Fitting a minibinder to a Myb-like domain

How does a small protein hold a surface that is both positively charged and greasy? That is the problem at this site on a Myb-like domain-containing protein from Pleurodeles waltl, where arginines and lysines surround an exposed tryptophan and its aliphatic neighbours. Charged groups need partners or water, while hydrocarbon needs cover. All structures and binding effects here are computed predictions rather than laboratory measurements.

The target: MDVPRGAGERAPAFTQEELEKLVEGVLPLYGRLYGRPEVQVSTHQRRAHWHAIAKEVWTLGVYNRQSTHCRKRWEDRRRWARKITEALLGKSSQSGRGDRRALTPLMRRILAVAYPDMDGRLKATQQSQGGTHRPYFCLEG

The starting design, a 66-residue minibinder: SDDDDEDFRFIMDILRDLLRLVRAGELSREIAYHVATVFRSDIRKFSSEEQRAAFEEVIERIRRAR

The two are predicted to dock like this:
């Protein structure tokens, strides 16, 4: 806290590379960080995972991020991926089709892990032509 | 705040990527505009007048893209 990192009281914004490293660190641990109690690890272990994620981000040498800030950045990005996807799904039901490309590649990776049902619904709208709906989501058919 | 500036930058990166995709013919202008306008409430909540103006400028560029 008492060791300044350039601008004094304010850390610089995450670079794209830092965000990618952050997301890459979280995704394989998603069930351990956010899963149901039987797969989720203890509070202490979750804090250790966030510290390790922050250290991985620091390997880029840009800025030594606090683990709590890394968690906040991840959770904000997850929220926005959901928000964009909800908008696309609403539009596709009203005007034809959503387009998954409106999500950045990073957000698509987040969506696939954190919201697989929404991801599947969005992928289905990409494959539809002429507004035809599949009556049931059971198999790839 | 510091997180607000980071959020603004991230939203602007999203908008610029949407514009790039529209210009490349990879995403429809109408979808890109719809998605971009979703962020208006976030921008109003935490951005300065200067940031809001920059945000709306990119939205207009998306609306006018060929």
């Amino acid at each position: 806290m008492d060791v300044p990192r350039g601008a004094g009281e304010r850390a610089p914004a995450f670079t794209q590379e830092e965000l990618e490293k952050l997301v890459e660190g979280v995704l394989p641990l998603y069930g351990r960080l956010y899963g149901r109690p039987e797969v989720q690890v203890s509070t202490h272990q979750r804090r250790a995972h966030w510290h390790a994620i922050a250290k991985e981000v620091w390997t880029l040498g840009v800025y030594n991020r606090q683990s709590t800030h890394c968690r906040k950045r991840w959770e904000d990005r997850r929220r926005w991926a959901r928000k964009i996807t909800e908008a696309l799904l609403g539009k596709s039901s009203q005007s034809g089709r959503g387009d998954r490309r409106a999500l950045t590649p990073l957000m698509r990776r987040i969506l696939a892990v954190a919201y697989p049902d929404m991801d599947g619904r969005l992928k289905a709208t990409q494959q539809s032509q002429g507004g035809t709906h599949r009556p049931y989501f059971c198999l790839e058919g | 705040s510091d997180d607000d500036d980071e959020d603004f930058r991230f939203i602007m990166d999203i908008l610029r990527d949407l514009l790039r995709l529209v210009r490349a013919g990879e995403l429809s202008r109408e979808i890109a505009y719809h998605v971009a306008t979703v962020f208006r409430s976030d921008i109003r909540k935490f951005s300065s007048e200067e940031q809001r103006a920059a945000f709306e400028e990119v939205i207009e560029r998306i609306r006018r893209a060929r």

The binder's first helix brings Asp3, Glu6 and Asp7 to the target's His69, Arg73 and Arg77, and Phe10 and Ile11 to its Trp80. A binder loop passes the target's Asp99, Arg101 and Ala102, and the second helix lies along the target from Trp80 to Lys91. Each trial alters the current lead, initially this design.

Is the Ser41→Glu variant a poorer binder than the starting design? No, it is predicted to be a better one. Ser41, in the binder's second helix, only grazes the target's Lys83, and glutamate finds no lasting partner, although the binder's Asp2 gains a hydrogen bond to the backbone of target Ala11. Extra negative charge may suit so basic a surface, but no direct contact explains the gain. This variant becomes the current lead.

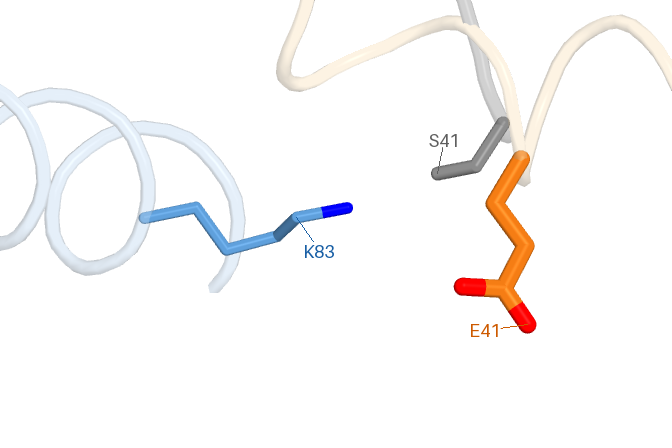
Ser41→Glu near target Lys83, with the old side chain gray, the new one orange and target residues blue. Here and below, any dashes link polar atoms that lie close in one sampled model; a bond that most other predictions lack is treated as absent in the text.

True or false: Phe10→Leu makes the binder weaker. True, its predicted binding falls. From the first helix, phenylalanine rests against the target's Arg77, Trp80 and Met107. Leucine keeps Arg77 and Trp80 but loses Met107, and the binder shifts, bringing its Ile14 against Trp80. In this setting the smaller side chain probably fills the space less well, and the substitution is dropped.

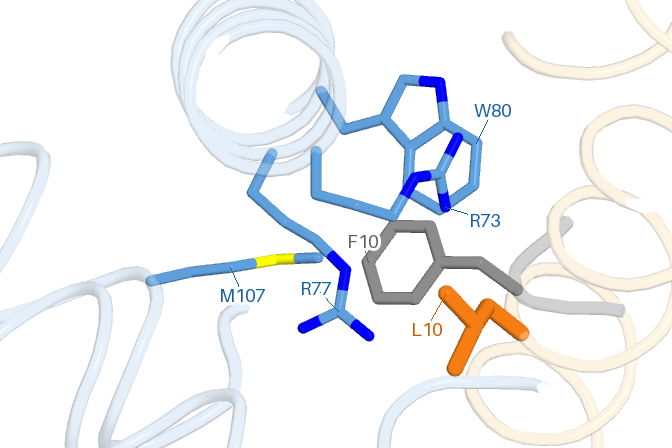
Phe10→Leu with target Arg73, Arg77, Trp80 and Met107.

Does the Glu26→Val variant retain, exceed or fall short of the current lead's binding? It falls short in the prediction. Glu26, in the binder's loop, forms a salt bridge with the target's Arg101. Valine leans on that arginine and hydrogen-bonds to it through the backbone, while the binder's Asp2 loses its bond to target Ala11. The new contacts apparently do not repay those losses here, so the current lead stands.

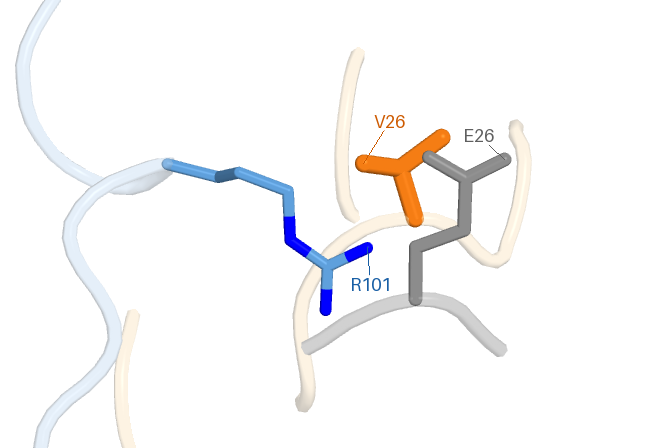
Glu26→Val beside target Arg101.

Would Asp5→Glu, Ile31→Val and Phe39→Tyr together hurt the binder's grip? Yes, they are predicted to weaken it greatly. Binder position 5 has no stable partner either way, and position 31 only brushes the target, around Leu88. Tyr39, like phenylalanine, lies against the target's Trp80 and Ile84, but brings a hydroxyl to that nonpolar patch. The binder's Asp42 gains contact with Trp80, and its Glu30 loses a salt bridge to target Lys91. The trial cannot apportion blame, and none of these substitutions is kept.

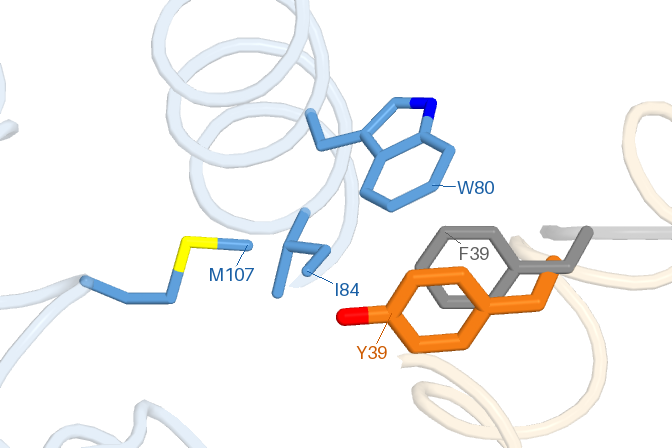
Phe39→Tyr with target Trp80, Ile84 and Met107.

Would you expect Phe10→Leu, Ile14→Trp and Glu26→Val together to help the binder engage the target? Yes, the prediction is that they help. Leu10 keeps only the target's Trp80, and Val26 again trades its salt bridge for nonpolar contact with Arg101. Where Ile14 touches the target's Met107, tryptophan reaches Ile84 and hydrogen-bonds to the backbone of Ala102. Elsewhere, the binder's Val38 gains a backbone hydrogen bond to target Lys83, while its Asp2 and Glu6 lose some contacts.

Leu10 and Val26 each lower predicted binding alone, so Trp14 is a tempting explanation: its indole offers both a broad nonpolar face and a hydrogen-bond donor, and a smaller residue one turn away may give it room. It is never tried alone, however, so credit belongs to the combination, which becomes the current lead.

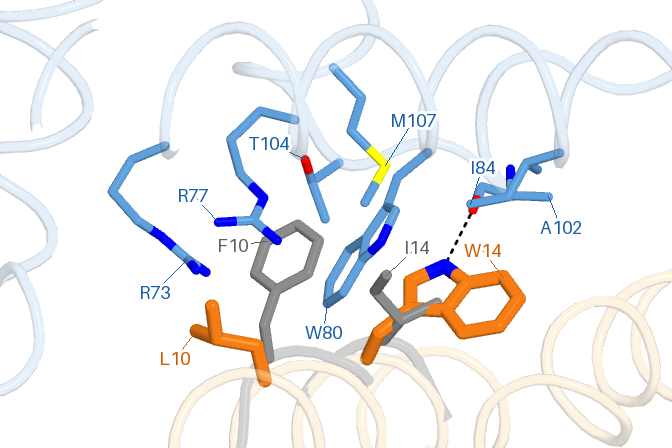
Phe10→Leu and Ile14→Trp among target residues including Trp80, Ile84, Ala102 and Met107.

Should we expect Arg9→Gly to leave binding intact, or change it? It leaves predicted binding intact. Arg9, in the binder's first helix, merely skims the target's Phe14, and glycine makes no sustained contact. There seems little to lose at the interface, and the current lead stays.

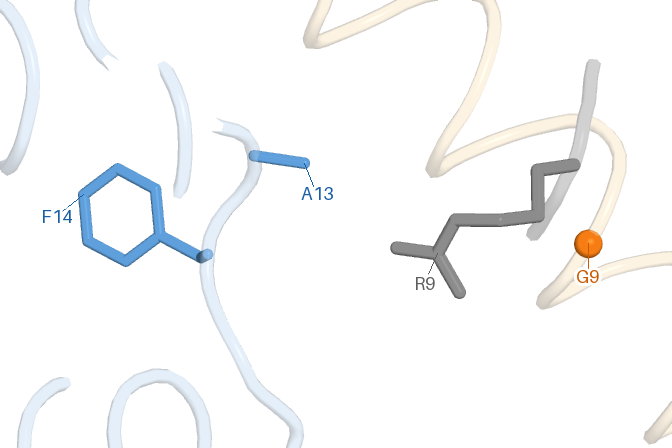
Arg9→Gly near target Ala13 and Phe14.

Is the Leu27→Phe variant a poorer binder than the current lead? No, it is computed to be equivalent. This binder loop residue sits against the target's Asp99 and Ala102, and the ring extends the contact to Gly98 and Arg101. Touching more of a largely polar loop appears to add little, and Leu27 remains.

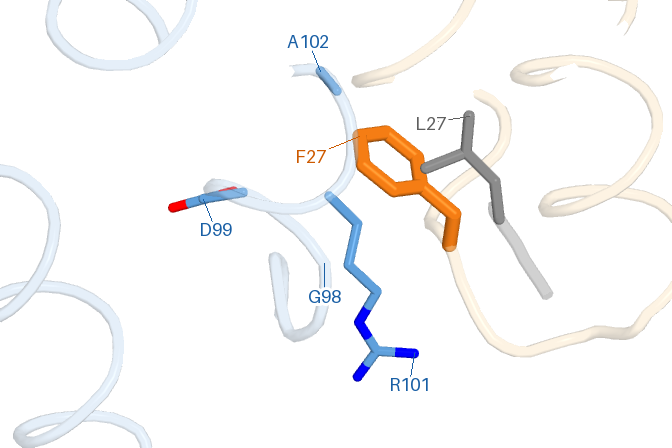
Leu27→Phe with target Gly98, Asp99, Arg101 and Ala102.

True or false: Glu6→Asp weakens the binder. False, its predicted binding barely shifts. Both acids touch the target's Ala13 and pair with its Arg73. The shorter aspartate gives up a hydrogen bond to the backbone of target Phe14, and the binder's Asp3 now lies near the like-charged target Asp76. Neither change seems to matter much, and the current lead is unchanged.

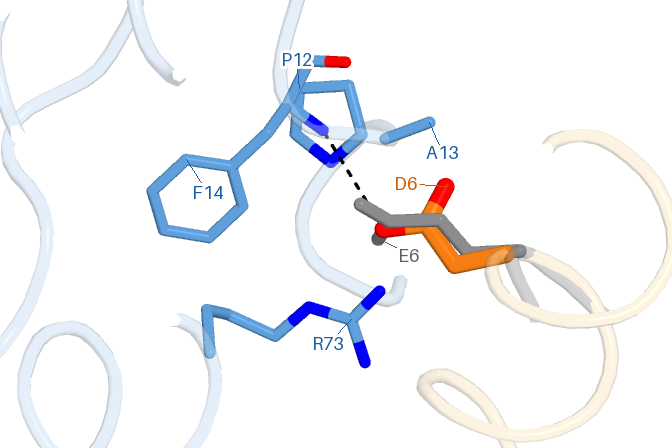
Glu6→Asp with target Pro12, Ala13, Phe14 and Arg73.

Does Asp2→Gly retain, exceed or fall short of the current lead's binding? It retains it, by prediction. Asp2 lies against the target's Arg10 in a salt bridge, whereas glycine only flanks that loop. An ion pair at the binder's tip is probably too exposed to water to be worth much. The substitution is not adopted.

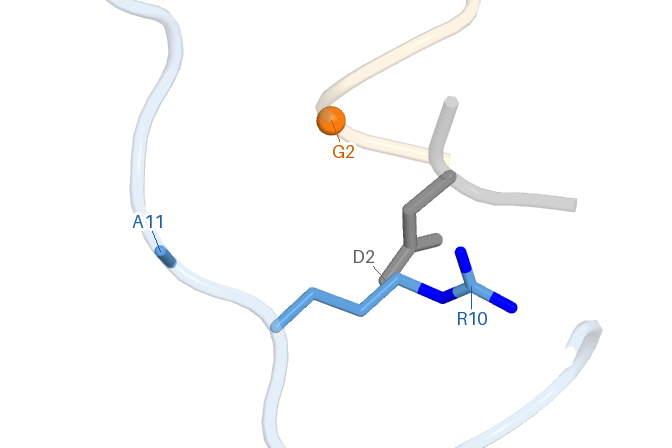
Asp2→Gly near target Arg10 and Ala11.

Would Asp42→Val hurt the binder's grip? No, modelled binding holds steady. In the second helix, a salt bridge to the target's Lys83 gives way to nonpolar contact with the same lysine, whose long hydrocarbon stem can plausibly accommodate valine. The binder also loses Val38's backbone bond to Lys83 and gains one from Val26 to target Arg101. Asp42 stays.

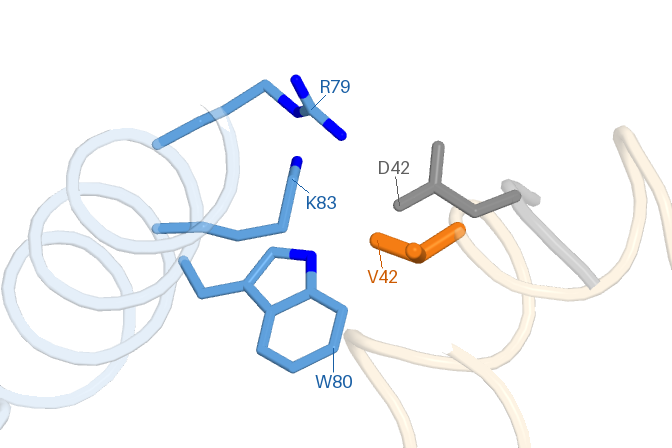
Asp42→Val with target Arg79, Trp80 and Lys83.

Would you expect Asp7→Ser, Ile31→Glu and Phe39→Tyr together to help engagement? No, they are predicted to hinder it severely. In the current lead, Asp7 pairs with the target's Arg73 and Arg77, Ile31 lies loosely near its Leu88 and Asp99, and Phe39 meets its Trp80, Lys83 and Ile84. The variant cannot be placed on the target reliably, so its contacts are unknown. Lost salt bridges, a new acid near Asp99 and the added hydroxyl are all suspects, and the set is discarded.

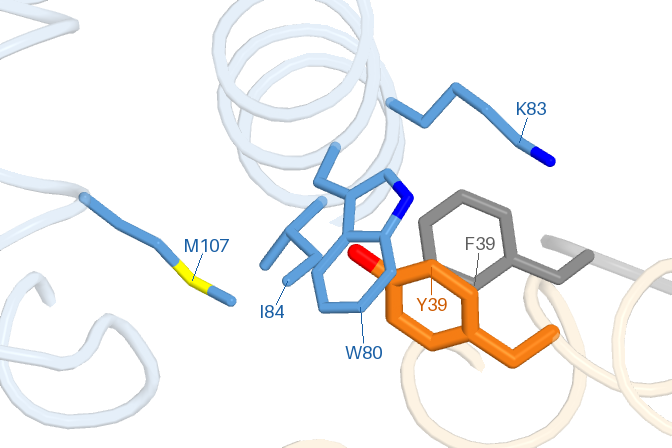
Phe39→Tyr, one of this trial's substitutions, with target Trp80, Lys83, Ile84 and Met107.

Should Ile11→Val leave binding intact, or change it? Binding is expected to stay intact. Both branched side chains reach the target's Trp80 from the first helix, so the extra carbon appears dispensable. The binder's Leu10 picks up target Arg77 and its Val26 a backbone bond to Arg101, without net benefit. The current lead keeps Ile11.

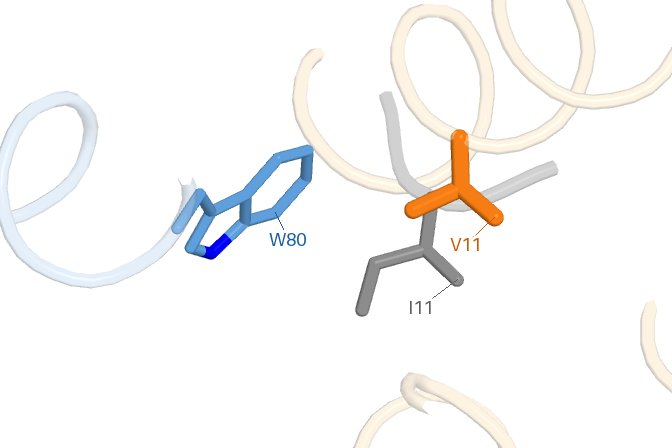
Ile11→Val against target Trp80.

Is the Val35→Ala variant a poorer binder? No, the prediction makes it an equal. Val35, in the second helix, nestles against the target's Ala87 and Leu88, while alanine hardly reaches Ile84 and Leu88. New contacts from the binder's Ile31 to target Asp99 and its Val26 to Arg101 may compensate. Val35 is retained.

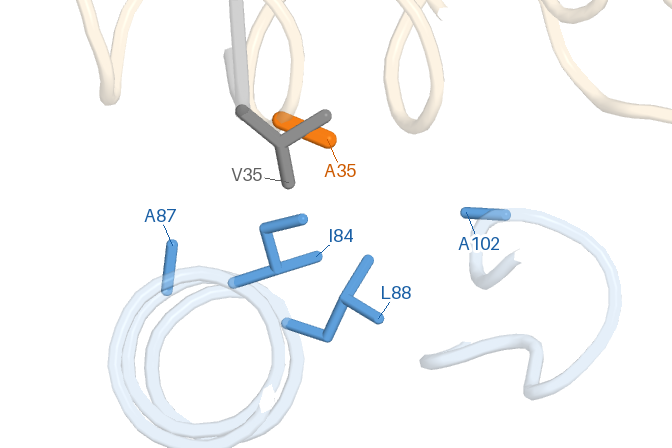
Val35→Ala with target Ile84, Ala87, Leu88 and Ala102.

True or false: Asp3→Glu makes the binder weaker. True, it is predicted to weaken. Asp3 hydrogen-bonds to the target's His69 and forms salt bridges with its Lys72 and Arg73, of which glutamate keeps only Lys72. The binder's Val38 also loses its backbone bond, though its Trp14 gains contact with target Met107. The charge is the same, so the longer side chain probably misplaces the carboxylate. Asp3 stays.

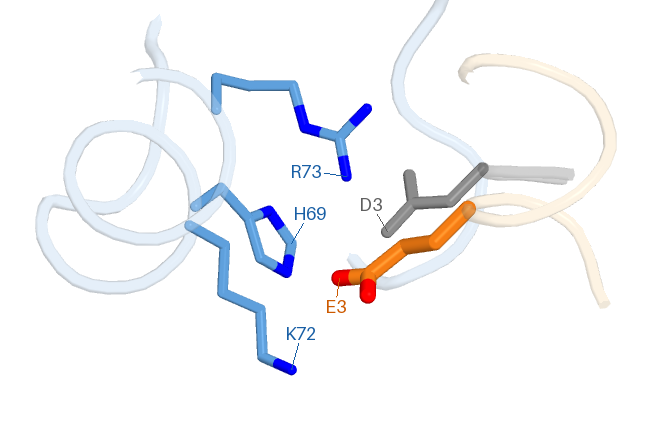
Asp3→Glu with target His69, Lys72 and Arg73.

Does Phe39→Tyr alone retain, exceed or fall short of the current lead's binding? Its computed binding falls short. Phenylalanine touches the target's Trp80, Lys83 and Ile84, but tyrosine holds only Ile84. The binder's Val38 loses its bond to Lys83, while its Trp14 gains target Thr104. A hydroxyl seems ill suited to this nonpolar spot, which may account for part of the larger drops in both earlier combinations containing it. Phe39 remains.

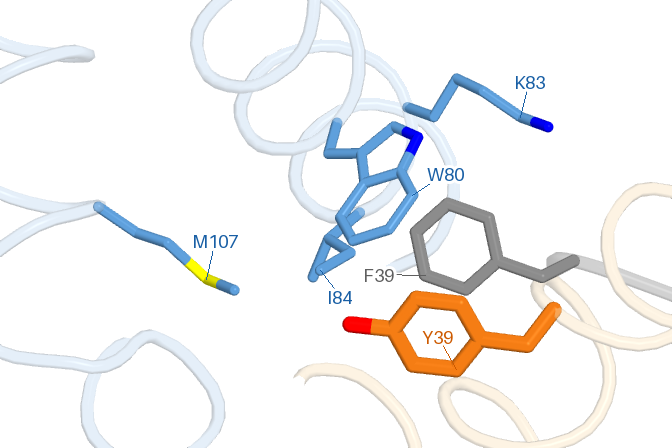
Phe39→Tyr with target Trp80, Lys83, Ile84 and Met107.

Would Glu6→Met hurt the binder's grip? No, it is predicted to improve it. Glutamate's contacts with the target's Ala13, Phe14 and Arg73 give way to methionine lying along Thr15 and Gln16. The binder's Asp3 now bonds to the backbone of target Phe14, and its Leu10 reaches Gln16. With Asp3 and Asp7 already serving Arg73, an acid of either length may be redundant here, and a flexible nonpolar chain more useful. This variant becomes the current lead.

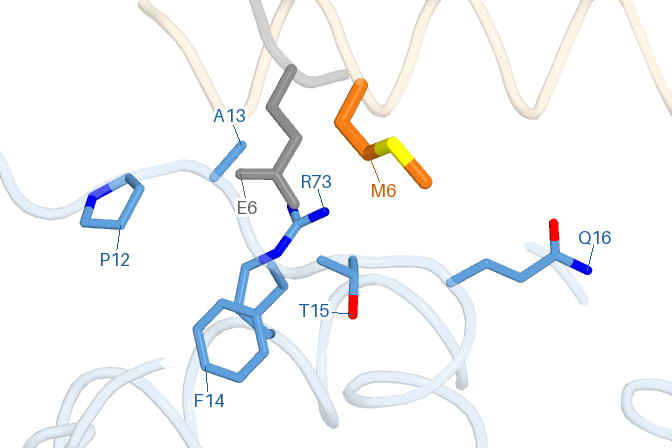
Glu6→Met with target Ala13, Phe14, Thr15, Gln16 and Arg73.

Would you expect Asp7→Asn, Ile11→Val and Leu21→Ile together to help? No, predicted binding suffers badly. Asparagine still touches the target's Trp80, but replaces salt bridges to Arg73 and Arg77 with a hydrogen bond to Arg77. Val11 keeps Trp80, and binder position 21 remains at the fringe of target Arg101. The binder's Asp3 also loses its bonds to target Phe14 and His69. Since Val11 is tolerated in an earlier lead, the lost charge is the likeliest cause, though it is not isolated. The current lead stands.

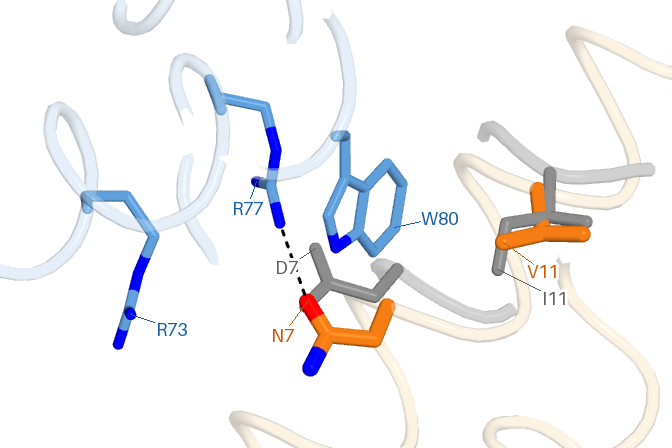
Asp7→Asn and Ile11→Val with target Arg73, Arg77 and Trp80.

The best design overall carries Glu6→Met, Phe10→Leu, Ile14→Trp, Glu26→Val and Ser41→Glu. It is predicted to bind far better than the starting design, with a confidently modelled interface.

Its sequence: SDDDDMDFRLIMDWLRDLLRLVRAGVLSREIAYHVATVFREDIRKFSSEEQRAAFEEVIERIRRAR

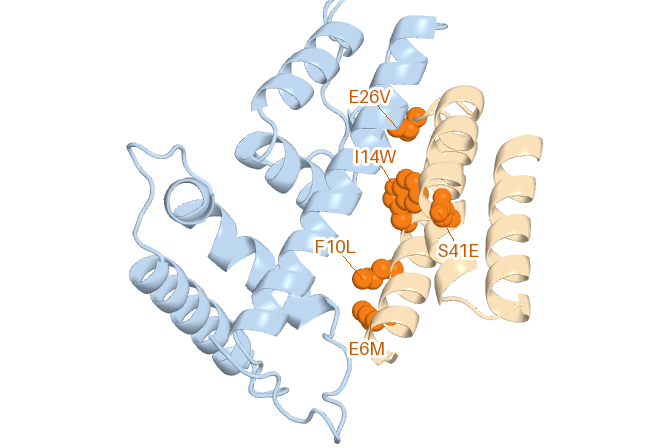
The final complex, with the target pale blue, the binder pale orange and side chains that differ from the start as orange spheres.

What, then, does this target want? The predictions favor acids facing its His69, Arg73 and Arg77: the short aspartate at binder position 3, and probably aspartate at 7. Around the target's Trp80 and Ile84, they favor phenylalanine at binder position 39, a branched hydrophobe at 11, and tryptophan at 14 in company with Leu10 and Val26. They also favor methionine at binder position 6, along the target's Thr15 and Gln16, and glutamate at 41, for less clear reasons. Binder positions 2, 9, 27, 35 and 42 each tolerate the substitution tried. The predictions argue against tyrosine at 39, glutamate at 3, Leu10 or Val26 introduced alone and, less certainly, removing the charge at 7.